# Mutating a nanobody against a Bacillaceae FeS cluster biogenesis protein

The nanobody covered a mixed surface on its target, an FeS cluster biogenesis domain-containing protein from Bacillaceae: a helix with hydrophobic side chains, strands offering an arginine and exposed backbone, and an acidic stretch near the C-terminus.

Target: MKLEISQEAAQWYKEELELQANQSLRLFVRYGGVGGLQPGFSLAVKPEQPKEPLTQTSKEEITFYIEEEDSWYFDGHDLTVKYDASLDEPSFDYNETA

Starting nanobody: QVQLQESGGGLVQPGGSLRLSCAASGRTYSIVEGSWFRQAPGKEREFVAVARWSLGITFYADSVQGRFTVSRDDAKNTVYLQMNSLKPEDTAVYYCAILVRLRNGGYIEYWGQGTQVTVSS

Predicted structure:
């Protein structure tokens, strides 16, 4: 699976979480919530150092990544993190892997 | 932005009690979880407790079950950890984390900077 993030979304997280250059931000799967790719689960974000990254990308001097243990959640999809200007928030687009 | 400030730590004798507070400030959209972790010197950070208010669930690490209680005050955007029957093994820096739901349905986990708890005779 592939992880992409727009510059605007990366900047939003950097400012929101006051991240320093070379810090890492994990996108991780949690039980519960709504609006996720699979029912009963949702995607969350936290500052954390990588252990066994499945995929990663760098933008705004921040590393964004997904861990191997969460690979099951994406099930043939790639993730694009965009910025929603109308809500002033990031948004998640799940796209089937070609 | 959301900022977390932990307080209530300190030195206490074995068998004593402390109440940790974690006050959230800034744009606190919708707090759906409050959790506590701890890190003793030379060890990795470990889970202590979580309250998931949207699901009505609380869960505790085995080592603290029956002694610690997690709670919140929504009016103050504050999460608490009541620690009773403290043991020397509970000595650690305690960290608060909150989970906030965004309007787009994503979630962010924010972390405090920690408060020291020392249990010593």

All structures, and the outcomes judged from their interfaces, were computed rather than measured. Numbering ran sequentially along each chain, without an antibody scheme. Every mutation was made in the template, meaning the best nanobody so far.

## 1. S54->D

Binder S54, in CDR2, had no steady contact with the target. Aspartate was predicted to be beneficial, and this variant became the template. D54 formed a salt bridge with target R30, suggesting that negative charge suited this region.

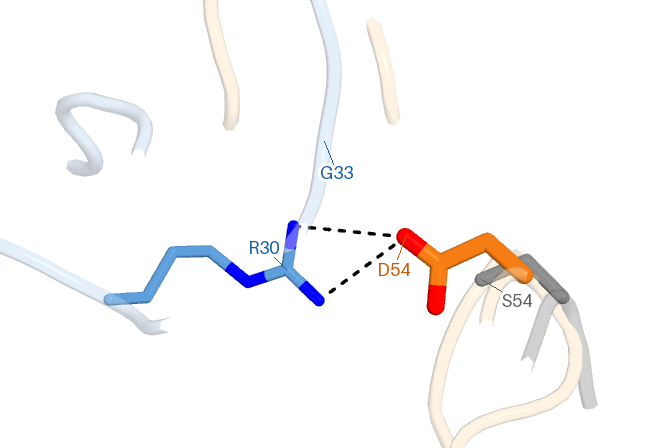
S54->D near target R30 and G33, with the old side chain gray, the new one orange and target residues blue. Here and below, any dashes link polar atoms that lie close in one sampled model; the description keeps to bonds found in a majority of the models.

## 2. L99->I, R103->L, Y107->L

In CDR3, L99 touched target R30, R103 bonded to target L87 and E89, and Y107 lay against target G33, S42 and A44. The combination was predicted to be neutral, leaving the template unchanged. Both new leucines kept backbone hydrogen bonds, to target E89 and V45, which perhaps mattered more than R103's lost salt bridge.

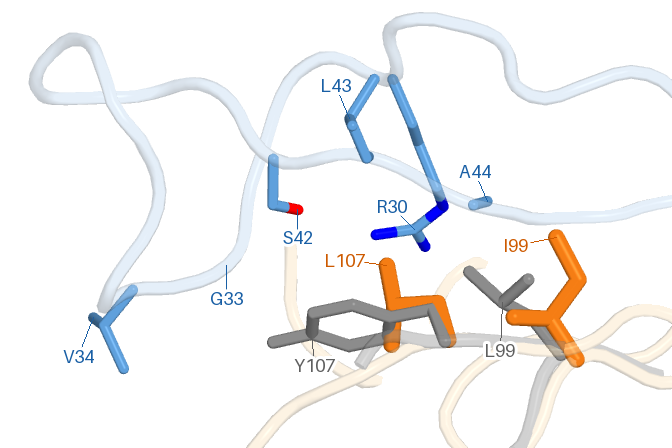
Y107->L and L99->I beside target R30, S42 and A44.

## 3. R52->Y, L55->I, R103->L

Binder R52 grazed target Y31, L55 rested on target Y31 and G32, and R103 paired with target E89. These mutations were predicted to be tolerated but were not kept. Y52 gained packing on target Y31 while I55 loosened, possibly an even trade, and L103 touched target L87 and E89.

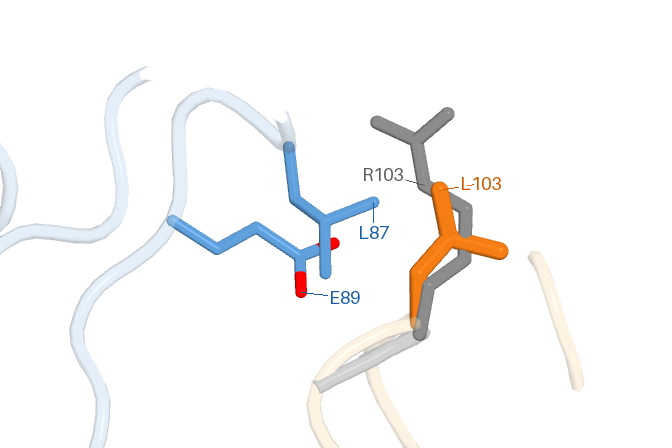
R103->L beside target L87 and E89.

## 4. L99->I, R103->H

Binder L99 met target R30, while R103 bonded to target L87 and E89. The pair was predicted to improve binding and entered the template. I99 kept its predecessor's contact, and H103 packed against both of its partners while hydrogen-bonding to target E89. Histidine may have combined packing and polarity well, though neither mutation was tested alone.

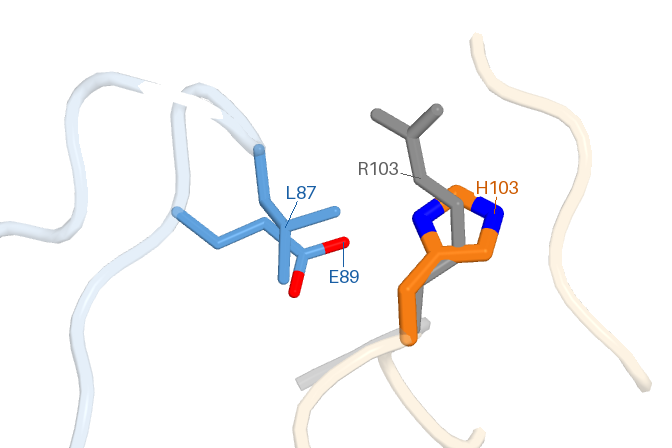
R103->H beside target L87 and E89.

## 5. I108->V

In CDR3, I108 sat against W12, Y13 and L17 of the target helix. The prediction was neutral, so isoleucine stayed. Valine lost target Y13 but still reached the other two, apparently preserving enough hydrophobic contact.

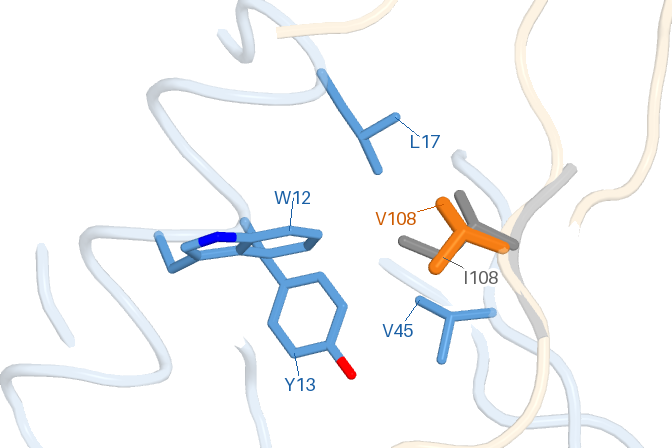
I108->V among target W12, Y13, L17 and V45.

## 6. E33->Y, L102->N

CDR1's E33 formed a salt bridge with target R30, and CDR3's L102 touched target E89. This variant was predicted to be deleterious and was dropped. Y33 hardly reached the arginine, whereas N102 kept its contact. The lost charge pair was a likely cause, although the mutations were not separated.

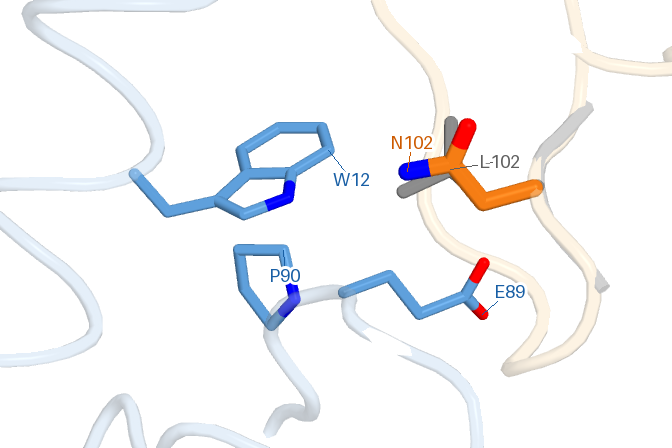
L102->N near target W12, E89 and P90.

## 7. I99->F, Y107->N, I108->V

Binder I99 touched target R30, Y107 spread over that arginine and target S42 through A44, and I108 met the helix. Together the mutations were predicted to impair binding, and the template stood. F99 added target F28 and A44, but N107 packed only against target A44, and V108 only against target L17. Thinner packing at those positions may have outweighed the gain.

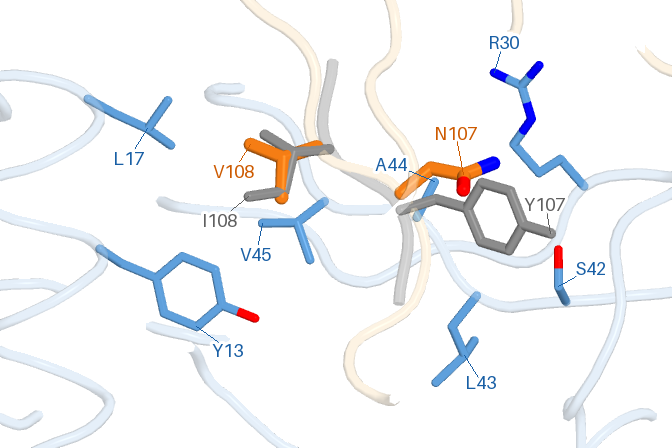
Y107->N and I108->V near target Y13, L17, R30 and A44.

## 8. Y107->F

Besides its packing, binder Y107 hydrogen-bonded to the backbone of target V34. Removing its hydroxyl was predicted to be neutral, and tyrosine remained. F107 lost that bond, which seemed dispensable, but packed similarly and made backbone bonds with target L43 and V45.

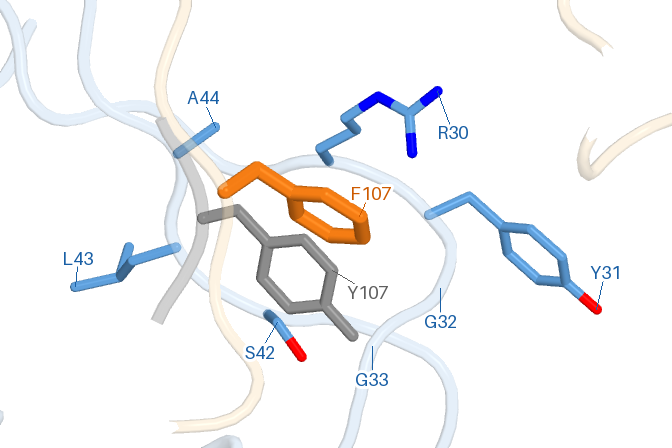
Y107->F against target R30, G33, S42 and A44.

## 9. Y107->T

Threonine next replaced binder Y107, which covered target R30, G33 and S42 through A44. It was predicted to be tolerated, without displacing the template. T107 packed only against target R30 yet paired with the backbone of target L43 and V45, suggesting that the ring was not essential.

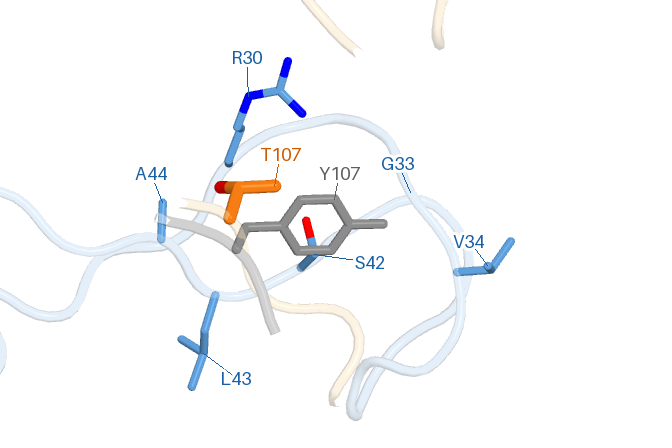
Y107->T beside target R30, S42, L43 and A44.

## 10. R52->Y, N104->T, Y107->E

Binder R52 lacked a steady partner, N104 hydrogen-bonded to target E89 and P90, and Y107 lay across target R30 and the neighboring strand. The trio was predicted to be advantageous and became the template.

E107 formed a salt bridge with target R30 and a hydrogen bond with target S42. Y52 settled on target Y31 and G32, while T104 extended its packing to target D84 and L87. Charge pairing and broader packing both plausibly helped, but their shares were unresolved.

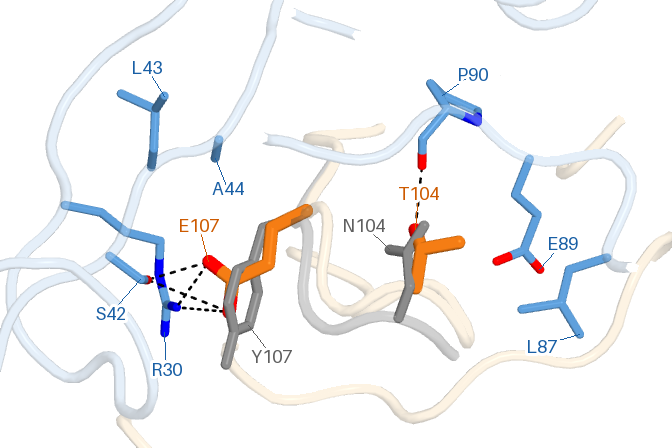
Y107->E and N104->T with target R30, S42, L87, E89 and P90.

## 11. L102->W

Binder L102 nestled among target W12, E89 and P90. Tryptophan was predicted to be damaging and was discarded. W102 reached target E16 but lost target P90, so the bulky ring probably fitted this site less well.

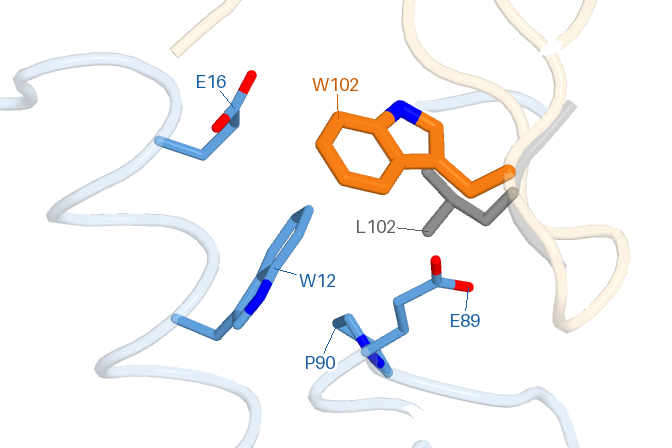
L102->W among target W12, E16, E89 and P90.

## 12. E33->G, L55->T, L102->A

Binder E33 paired with target R30, L55 covered target Y31 and G32, and L102 touched target W12, E89 and P90. Predicted to impair binding, the variant was set aside. T55 gained a hydrogen bond to target G32, but G33 lost the salt bridge and A102 scarcely made contact. Either loss could have contributed.

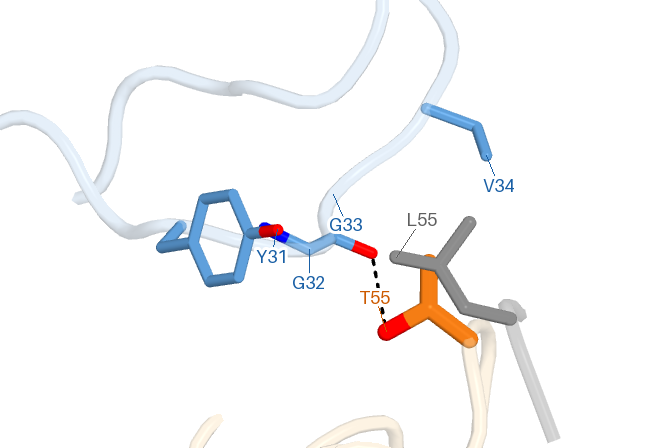
L55->T beside target Y31 through V34.

## 13. Y52->F, L55->V

Both CDR2 residues rested on target Y31 and G32. Their replacement was predicted to be neutral, and the template held. F52 kept both contacts and V55 kept only the glycine, implying that binder Y52's hydroxyl added little.

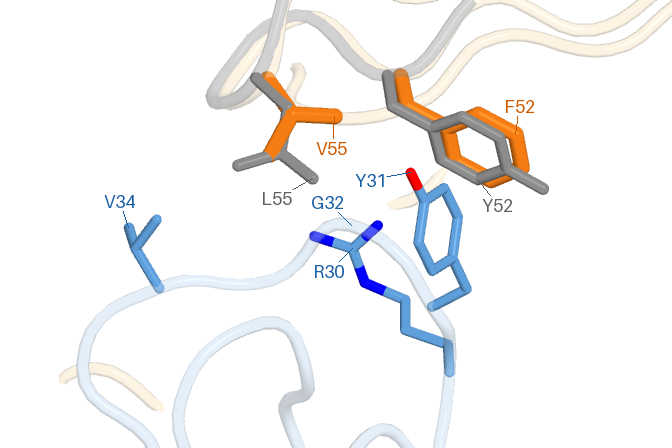
Y52->F and L55->V near target Y31 and G32.

## 14. I57->L, R101->V, Y110->W

Binder I57 brushed target Y31, R101 sat near the like-charged target R30, and Y110 touched target L17 and hydrogen-bonded to target E16. The set was predicted to be strongly deleterious and was rejected. L57 packed against target Y31 and V101 removed the charge clash, but W110 lost target E16, as did the backbone of binder Q1 and V2. A weaker hold on the helix was one plausible explanation.

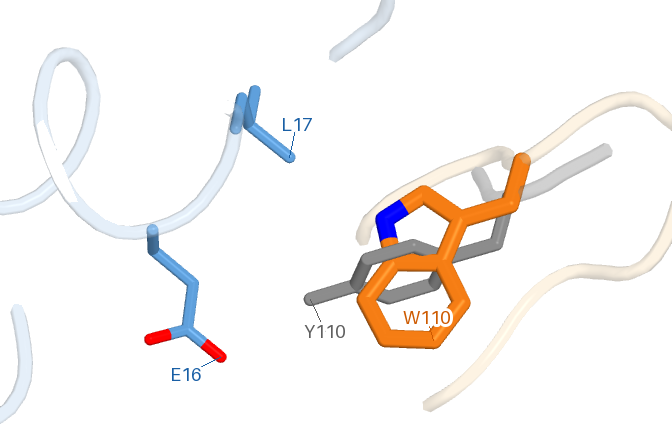
Y110->W beside target E16 and L17.

## 15. I108->A, Y110->K

Between them, binder I108 and Y110 covered target W12, Y13, E16, L17 and V45. The mutations were predicted to impair binding severely and were not kept. A108 barely reached the target, K110 had no stable contact, and the nanobody shifted position. The original pair had probably anchored it to the helix.

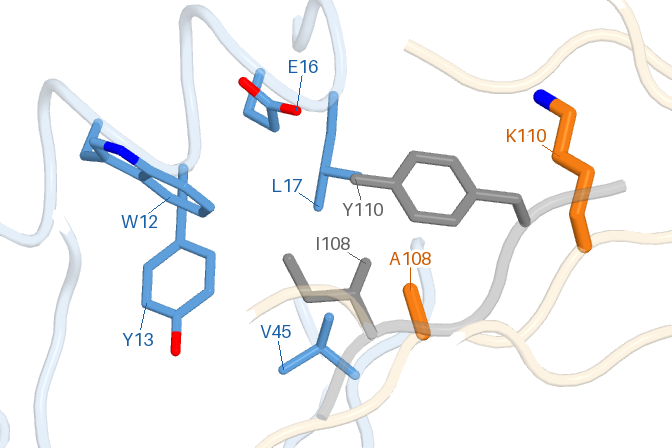
I108->A and Y110->K facing target W12, Y13, E16 and L17.

## 16. L102->F, T104->V, G106->D

Binder L102 and T104 both met target E89 and P90, while G106 grazed target F92. This combination was predicted to be damaging, so the template remained. D106 gained a hydrogen bond to target Y13, but neither F102 nor V104 held target P90. Added bulk or the missing threonine hydroxyl may have been responsible.

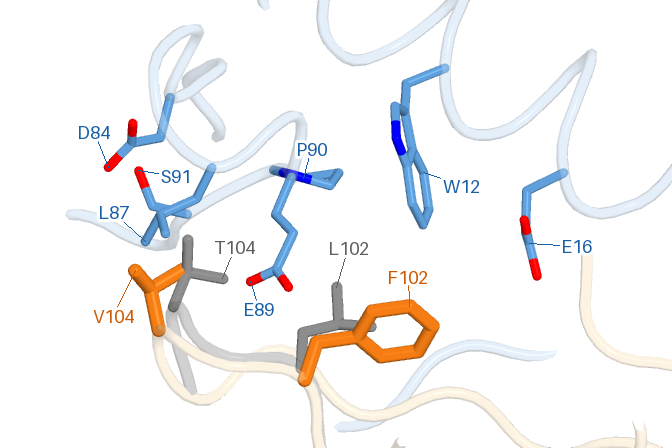
T104->V and L102->F near target W12, L87, E89 and P90.

## 17. E33->Y, T104->Y, E107->I

Binder E33 and E107 both formed salt bridges with target R30, and T104 bonded to target E89 and P90. The variant was predicted to be highly damaging and was dropped. Y33 lost contact, I107 offered the arginine only packing, and Y104 bonded instead to the backbone of target F92. Removing both acidic partners was probably costly, though Y104 could have contributed too.

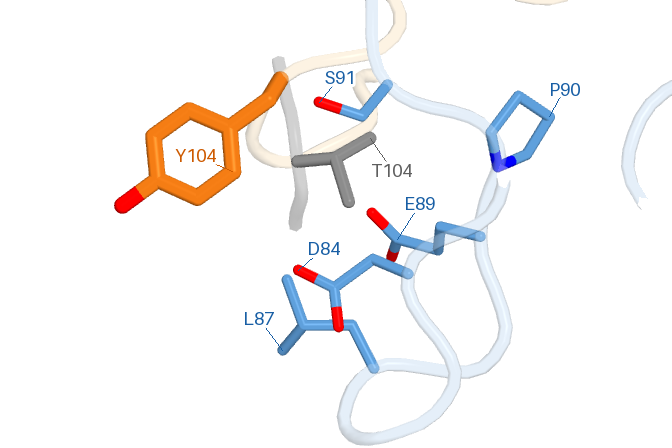
T104->Y among target D84, L87, E89, P90 and S91.

## The resulting design and its lessons

The best design was variant 10, carrying R52->Y, S54->D, L99->I, R103->H, N104->T and Y107->E. It was predicted to bind far better than the starting nanobody, with a confidently modelled interface.

Final nanobody: QVQLQESGGGLVQPGGSLRLSCAASGRTYSIVEGSWFRQAPGKEREFVAVAYWDLGITFYADSVQGRFTVSRDDAKNTVYLQMNSLKPEDTAVYYCAIIVRLHTGGEIEYWGQGTQVTVSS

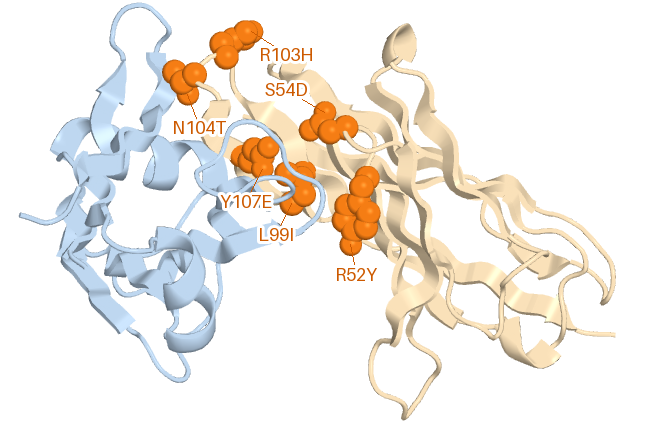
The final complex, with the target pale blue, the binder pale orange and the mutated side chains as orange spheres.

The predictions favored acidic side chains around target R30, supplied by binder E33 and E107. Binder D54 also helped when introduced, although it finally rested on target V34. Against the target helix, they favored a branched hydrophobic residue at binder position 108 and tyrosine at 110, with the adjacent CDR3 backbone paired to target V45.

Around target E89 and P90, the preferred binder residues were a medium-sized leucine at 102 and side chains able both to pack and to hydrogen-bond, H103 and T104. Either tyrosine or phenylalanine at binder position 52 suited target Y31 and G32. The predictions argued against tryptophan at binder position 102 and, from combined mutations only, against removing the glutamates facing target R30 or stripping the side chains that covered the helix.